# Tuning an antibody Fv against a Streptomyces RidA family protein

Target, a RidA family protein from Streptomyces: MSDEVRKISSGAPWEERFGYSRAVELPNGLVLVAGCTSTVNGRIDEGGPYEQTVTAFGVAVKALESLGLGREDVVRTRMYITHARDVDDVGRAHKELFDDVRPAATMLIVSGFVDPSLVVEVEVEAYRRTAAAS

Starting antibody Fv: VH: QVQLVQSGAEVKKPGASVKVSCKASGYTFEINHINWMRQAPGQGLEWMGWILAFFRLAKYADKFQGRVTFTLDTSISTAYMELSRLRSDDTAVYYCARDGHDPQGLAYWGQGTLVTVSS VL: DVVMTQSPLSLPVTLGQPASISCRSSQSLLNGYSTIALHWYLQKPGQSPQLLIYKASNRASGVPDRFSGSGSGTDFTLKISRVEAEDVGVYYCMQDVELPYTFGQGTKLEIK

Here is the predicted structure of the unmutated complex.
Amino acid sequence: MSDEVRKISSGAPWEERFGYSRAVELPNGLVLVAGCTSTVNGRIDEGGPYEQTVTAFGVAVKALESLGLGREDVVRTRMYITHARDVDDVGRAHKELFDDVRPAATMLIVSGFVDPSLVVEVEVEAYRRTAAAS
Amino acid sequence: QVQLVQSGAEVKKPGASVKVSCKASGYTFEINHINWMRQAPGQGLEWMGWILAFFRLAKYADKFQGRVTFTLDTSISTAYMELSRLRSDDTAVYYCARDGHDPQGLAYWGQGTLVTVSS
Amino acid sequence: DVVMTQSPLSLPVTLGQPASISCRSSQSLLNGYSTIALHWYLQKPGQSPQLLIYKASNRASGVPDRFSGSGSGTDFTLKISRVEAEDVGVYYCMQDVELPYTFGQGTKLEIK
């Protein structure tokens, strides 16, 4: 059994420039996904906080899919927002995406993001379950 | 501007299936839910479910679970609703509508597709 | 399922007079801290439904200011301050707080 950390790149220039991965999988099956936003193909999606949240989680789930995991394997979500007025829209998107999964969730109001035009950023953690039952 | 255009009216026999299309334009198709509703003659509106393209995630009202399937062709920005094992009480106008942030709610509706099921 | 109950189901109104439609839900429609997941639609004769009011009190784009919505919790009201001929049709309330999304039975507004 390898004890190597498996790393996934999205090809974004910032990964090389600042030395990070899109996602990492630990030997114990824990998967950590780097912060995702609504930036897709170098563009920020024009939607509001609800749409930005859907897109950001979509980017995170796509990273999980490259590891053979999916939305149903998410065990932790974190939502960082810049405006308190956006809590309900971000929460609605989270519920629609994860109501049947029920990950541990955190929502925080932060002072801002690296790109100041963004209103939401998300993180997910997932867990690879073994097929064997105890 | 956002527009949803549905396929034309259909006449079907009991036990058949119908597939209604909903072509979207004027927005990024992948990030908003397409909802499906129906309205029997002289009756109110009934929600059937929605599909979110980015995740290919569909949710169905329990009443239709097992008989309805939502699918997508993102290359032509089109959603489909297929209802199987049709009964006479499936006769209705079927609508697609887009949900979103601003406004929340079903702001954009297709023109409706009449499906008639008769023996 | 959340049950949405409208009253009246039939609403004859004289042109220029006010109209009021009630919608009651079987559970609170508060979603999150402040969002009320209650929306109003008008279906004019022969047309698709159109959004009038979203989140209980916000007018959709292009909706005249004679339309207003109010309410919270389980009790909601749509008001038309002066009914015009173009307002005839069936009005529906809808909730999107819980799946399945559900509509009221509809209120048919017609001119006396």
């Amino acid at each position: 059994m390898s004890d190597e950390v498996r790393k996934i790149s999205s090809g974004a220039p910032w990964e090389e420039r600042f030395g990070y991965s899109r996602a990492v999988e630990l030997p114990n099956g824990l998967v950590l996904v780097a912060g995702c936003t609504s930036t897709v193909n170098g563009r920020i999606d024009e939607g509001g906080p609800y749409e930005q949240t859907v897109t950001a989680f979509g980017v995170a789930v796509k990273a999980l899919e490259s590891l053979g995991l999916g939305r149903e394997d998410v065990v932790r979500t974190r939502m960082y927002i810049t405006h308190a007025r956006d809590v309900d829209d971000v929460g609605r998107a989270h519920k629609e995406l994860f109501d049947d999964v029920r990950p541990a969730a955190t929502m925080l109001i932060v002072s801002g993001f690296v790109d100041p035009s963004l209103v939401v950023e998300v993180e997910v953690e997932a867990y690879r379950r073994t097929a064997a039952a105890s | 501007q956002v527009q949803l255009v549905q396929s034309g009216a259909e006449v079907k026999k009991p036990g058949a299936s119908v597939k209604v299309s909903c072509k979207a334009s004027g927005y990024t198709f992948e990030i908003n839910h397409i909802n499906w509703m129906r309205q029997a003659p002289g009756q109110g509106l009934e929600w059937m479910g929605w599909i979110l393209a980015f995740f290919r995630l569909a949710k169905y009202a329990d009443k239709f679970q097992g008989r309805v399937t939502f699918t997508l062709d993102t290359s032509i920005s089109t959603a489909y609703m297929e209802l199987s094992r049709l009964r006479s009480d499936d006769t209705a106008v079927y609508y697609c509508a887009r949900d979103g942030h601003d406004p929340q709610g079903l702001a954009y509706w297709g023109q409706g597709t009449l499906v008639t099921v008769s023996s | 399922d959340v049950v949405m109950t409208q009253s009246p189901l039939s609403l004859p109104v004289t042109l220029g007079q006010p109209a009021s439609i009630s919608c009651r839900s079987s559970q609170s429609l508060l979603n999150g801290y402040s969002t009320i997941a209650l929306h109003w639609y008008l279906q004019k004769p022969g047309q698709s439904p159109q959004l009038l009011i979203y989140k209980a009190s916000n007018r959709a784009s292009g909706v005249p200011d004679r339309f207003s919505g109010s309410g919270s919790g389980t009790d909601f009201t749509l008001k038309i301050s002066r009914v015009e001929a173009e307002d005839v049709g069936v009005y529906y309330c809808m909730q999107d707080v819980e799946l399945p999304y559900t509509f009221g039975q509809g209120t048919k507004l017609e001119i006396k």

The site is mostly helical. Target residues Val54, Phe57, Gly58, Val61 and Leu97 form a hydrophobic patch, while Glu51, Asp88, Asp89, Arg92, Glu96 and Asp100 supply charge. Antibody residues carry the prefix HC (heavy chain) or LC (light chain) and are numbered sequentially along each chain; unprefixed residues belong to the target.

None of these antibodies has been made or assayed, so all structures and outcomes are predictions. Each step is compared with the reference, the best design so far.

## 1. HC N32Y

HC N32Y is predicted to bind far more weakly than the start. HC Asn32, in CDR-H1, only grazes Glu51, and the variant cannot be placed reliably on the target. So small a contact does not explain the loss. The start remains the reference.

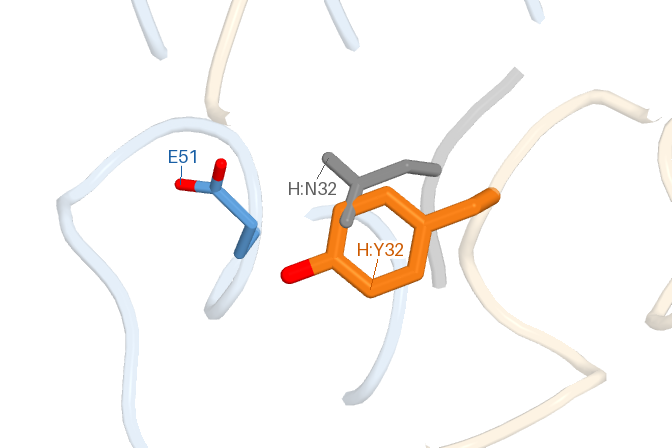
HC N32Y beside Glu51, with the old side chain gray, the new one orange and target residues blue. In every panel, a dashed line is a polar contact in that particular model; some don't hold up in repeat predictions, and the text doesn't count them.

## 2. HC F54Y and LC N31T/T35R/Y101F

Combining HC F54Y with LC N31T/T35R/Y101F ranks far lower, and the set is dropped. In the reference, HC Phe54 lies against Thr55, Gly58 and Lys62, and LC Asn31 brushes Asp88 and Arg92. LC Thr35 hydrogen-bonds to Asp88, as LC Tyr101 does to Glu96. Removing those two hydroxyls may be costly, but the variant has no dependable model and no single mutation can be blamed.

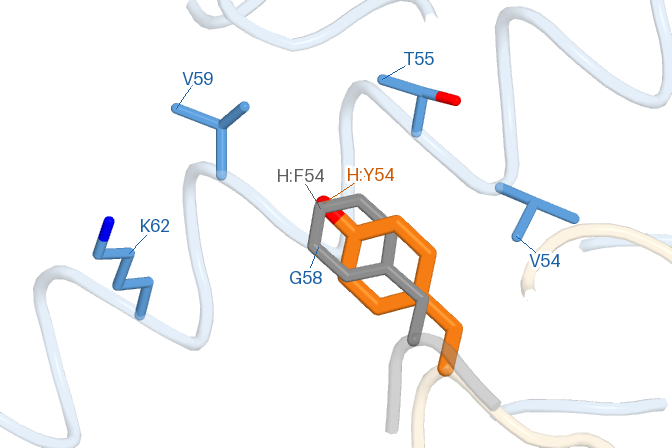
HC F54Y with Thr55, Gly58 and Lys62.

## 3. HC L57W

With HC L57W, predicted binding is much weaker. HC Leu57, in CDR-H2, rests against Arg71 and Leu97. An indole may be too bulky for that space, although the variant's placement is too uncertain to show a clash. Leucine stays.

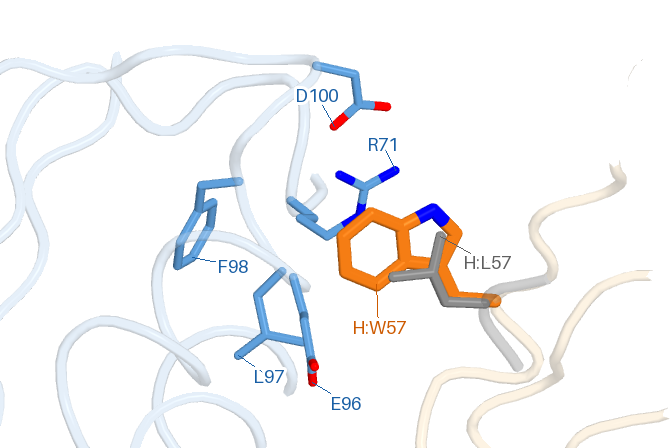
HC L57W, overlaid on the reference pose, near Arg71, Leu97 and Asp100.

## 4. HC F55D

HC F55D ranks far below the reference and is discarded. HC Phe55 covers the hydrophobic patch, touching Val54, Phe57, Gly58, Val61 and Leu97. No trustworthy pose emerges for aspartate, which probably sacrifices this packing and brings a charge to a surface unable to compensate for its lost hydration.

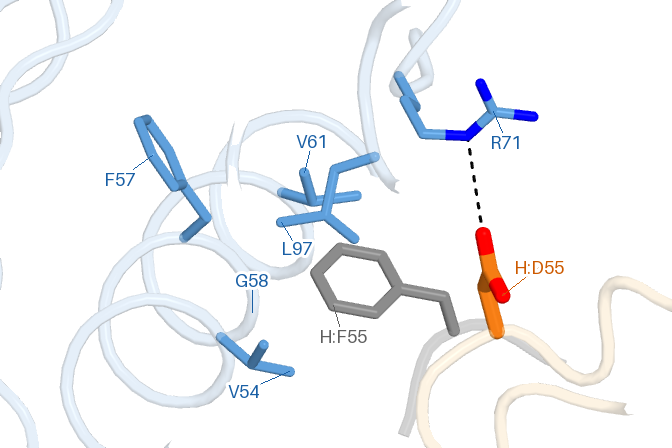
HC F55D among Val54, Phe57, Gly58, Val61 and Leu97.

## 5. HC I31K

HC I31K is predicted to bind more tightly and becomes the reference. Isoleucine at this CDR-H1 position leans on Glu51, whereas lysine reaches Asp45 and forms a salt bridge. That pairing may help, but other contacts shift too: HC Phe54 meets Val54 and HC Pro103 meets Tyr50 and Arg92, while HC Asp99 and HC Gln104 release Arg92.

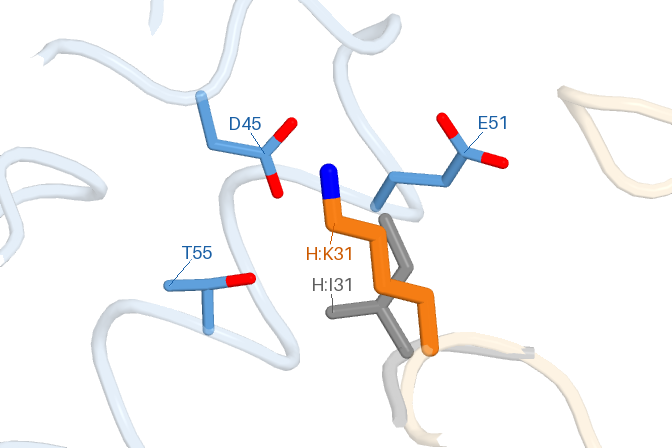
HC I31K with Asp45, Glu51 and Thr55.

## 6. HC N32E

Predicted binding is weaker with HC N32E, so asparagine stays. The mutation replaces a neutral amide beside Glu51 with a carboxylate, making repulsion a likely cause. HC Lys31 also loses its packing against Asp45, and a new salt bridge from LC Glu98 to Lys95 evidently does not compensate.

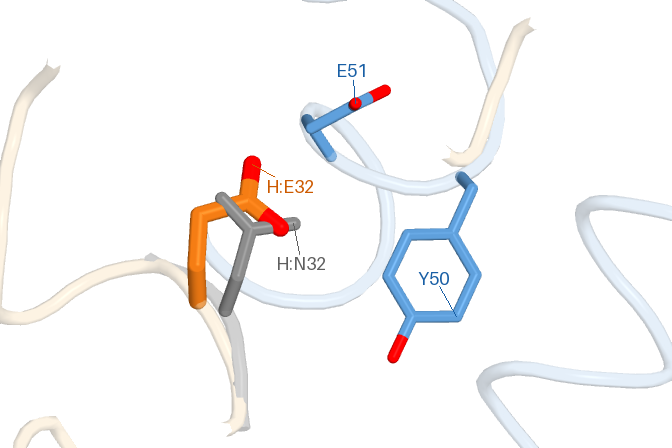
HC N32E near Tyr50 and Glu51.

## 7. HC H33K

HC H33K ranks higher and is carried forward. In the reference, HC His33 simply rests against Glu96; lysine keeps that contact and adds a salt bridge. Being more consistently charged than histidine, it plausibly gains enough from Glu96 to offset the nearby positive charge of Arg92. Several other contacts with Arg92 rearrange, so the bridge may not act alone.

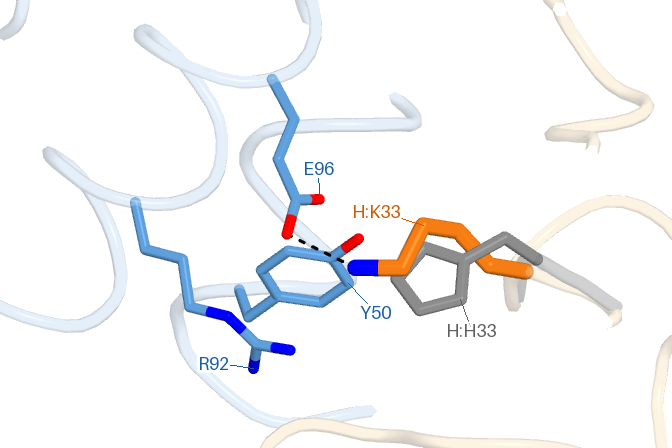
HC H33K with Tyr50, Arg92 and Glu96.

## 8. LC N31F

LC N31F strengthens predicted binding and joins the reference. Asparagine at this CDR-L1 position scarcely reaches Asp88, but phenylalanine lies across Asp88, Gly91, Arg92 and Lys95. The ring probably exploits the opening left by glycine and the nonpolar stems of its neighbours: even a charged helix offers surface for packing. HC Asp102 also gains hydrogen bonds to Tyr50 and Glu51.

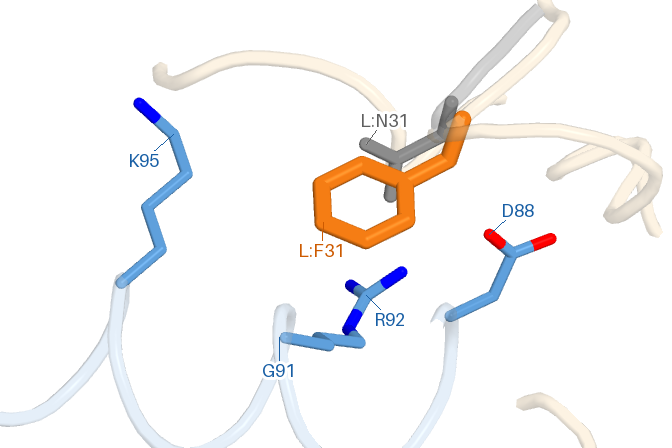
LC N31F with Asp88, Gly91, Arg92 and Lys95.

## 9. HC N32Y

On the present reference, HC N32Y ranks about the same and is not kept. Tyrosine turns a glancing contact with Glu51 into fuller packing, without evident benefit. The same mutation ranks far lower in step 1, which suggests that its effect depends on the surrounding sequence.

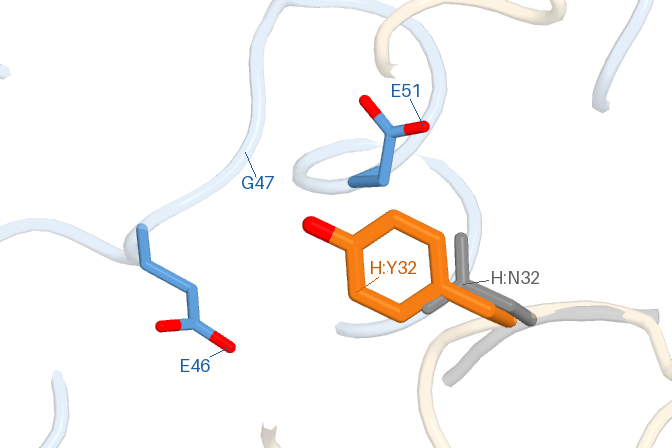
HC N32Y near Glu46, Gly47 and Glu51.

## 10. HC K31I/N32Y/F54L/H101R

HC K31I/N32Y/F54L/H101R is predicted to bind more tightly, and all four mutations are carried forward. The Asp45 salt bridge disappears, and HC Ile31 and HC Tyr32 both settle against Glu51. HC Leu54 contacts Val54 and Gly58, where phenylalanine meets Thr55 and Gly58. HC Arg101 lies against Gly47, replacing histidine's marginal contact with Glu51.

Better overall packing may outweigh the lost bridge, but the credit belongs to the group. Only HC N32Y has been tried alone on this background, and it is neutral.

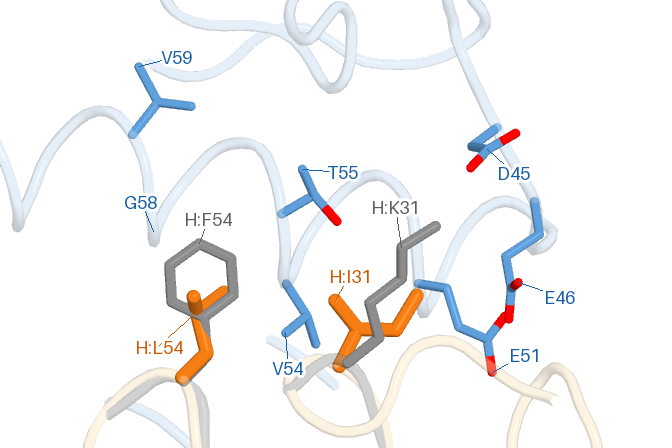
HC K31I/F54L with Asp45, Glu51, Val54, Thr55 and Gly58.

## 11. LC A37E

LC A37E leaves predicted binding essentially unchanged, and alanine stays. Alanine hardly reaches Arg92, whereas glutamate forms a salt bridge with it. Meanwhile HC Asp102 loses contacts with Gly48, Tyr50 and Asp89, so the gain and losses may cancel.

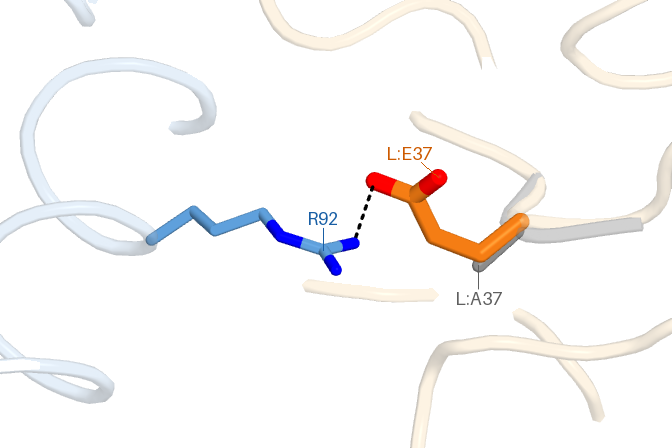
LC A37E beside Arg92.

## 12. HC R101N

HC R101N ranks level with the reference and is not adopted. This CDR-H3 position trades packing against Gly47 for a faint contact with Glu51, and HC Ile31 loses its own contact with Glu51. Arginine's length and charge appear dispensable here.

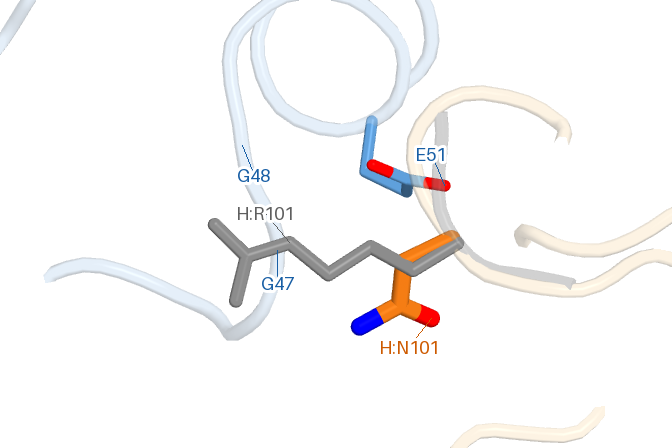
HC R101N with Gly47, Gly48 and Glu51.

## 13. HC D102N

With HC D102N, predicted binding is about the same, so aspartate remains. Asparagine removes a negative charge near Glu51 and Asp89 and keeps the hydrogen bonds to Tyr50 and Glu51, though packing against Tyr50 is lost. Shape and hydrogen bonding may matter more than charge at this position.

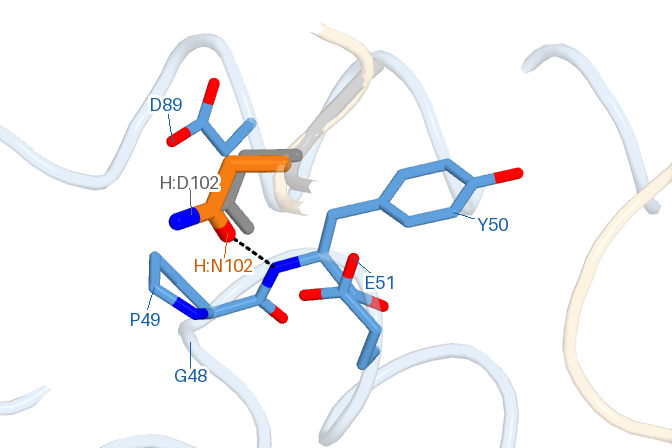
HC D102N among Gly48, Tyr50, Glu51 and Asp89.

## 14. HC Y32F

HC Y32F makes no appreciable difference to the ranking, and tyrosine is retained. Phenylalanine still lies against Glu51 and also touches Glu46, suggesting that the hydroxyl contributes little.

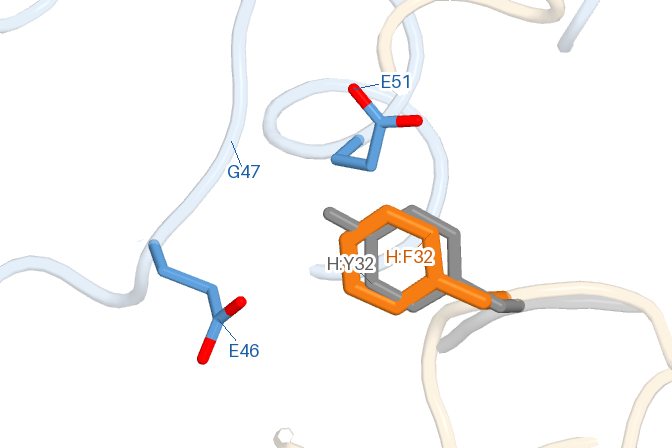
HC Y32F near Glu46, Gly47 and Glu51.

## 15. LC Y33F

LC Y33F is predicted to bind about as tightly as the reference, which stands. Either ring rests on Val87, and the hydrogen bond to Asp88 comes from the antibody backbone, so neither contact needs the hydroxyl.

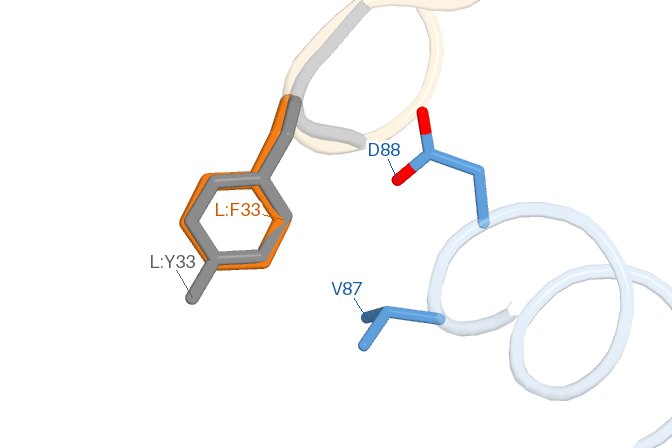
LC Y33F with Val87 and Asp88.

## The final design

The best design overall is the reference from step 10: VH: QVQLVQSGAEVKKPGASVKVSCKASGYTFEIYKINWMRQAPGQGLEWMGWILALFRLAKYADKFQGRVTFTLDTSISTAYMELSRLRSDDTAVYYCARDGRDPQGLAYWGQGTLVTVSS VL: DVVMTQSPLSLPVTLGQPASISCRSSQSLLFGYSTIALHWYLQKPGQSPQLLIYKASNRASGVPDRFSGSGSGTDFTLKISRVEAEDVGVYYCMQDVELPYTFGQGTKLEIK

It differs from the start by HC N32Y/H33K/F54L/H101R and LC N31F, with HC Ile31 restored. It ranks far higher than the start, and its interface is predicted with confidence.

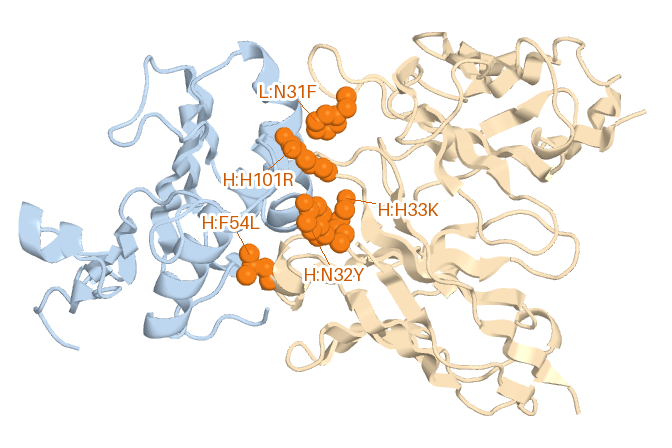
The final complex, with the target pale blue, the antibody pale orange and side chains that differ from the start as orange spheres.

## What this target wants from a binder

The predictions favor nonpolar CDR-H2 side chains over the hydrophobic patch, with HC Phe55 flanked by HC Leu52, HC Leu54 and HC Leu57. They also favor an aromatic ring, LC Phe31, over Gly91, and a positive charge, HC Lys33, beside Glu96. In the final model, LC Ser34 and LC Thr35 hydrogen-bond to Asp88, while salt bridges join HC Lys59 to Asp100, LC Lys55 to Asp89 and LC Asp96 to Arg92; none of these is tested singly.

There is latitude elsewhere: phenylalanine can replace HC Tyr32 or LC Tyr33, and asparagine can replace HC Arg101 or HC Asp102. The predictions disfavor aspartate at HC 55, tryptophan at HC 57 and glutamate at HC 32. A ring at HC 32 suits only some backgrounds, and an added salt bridge does not always strengthen predicted binding.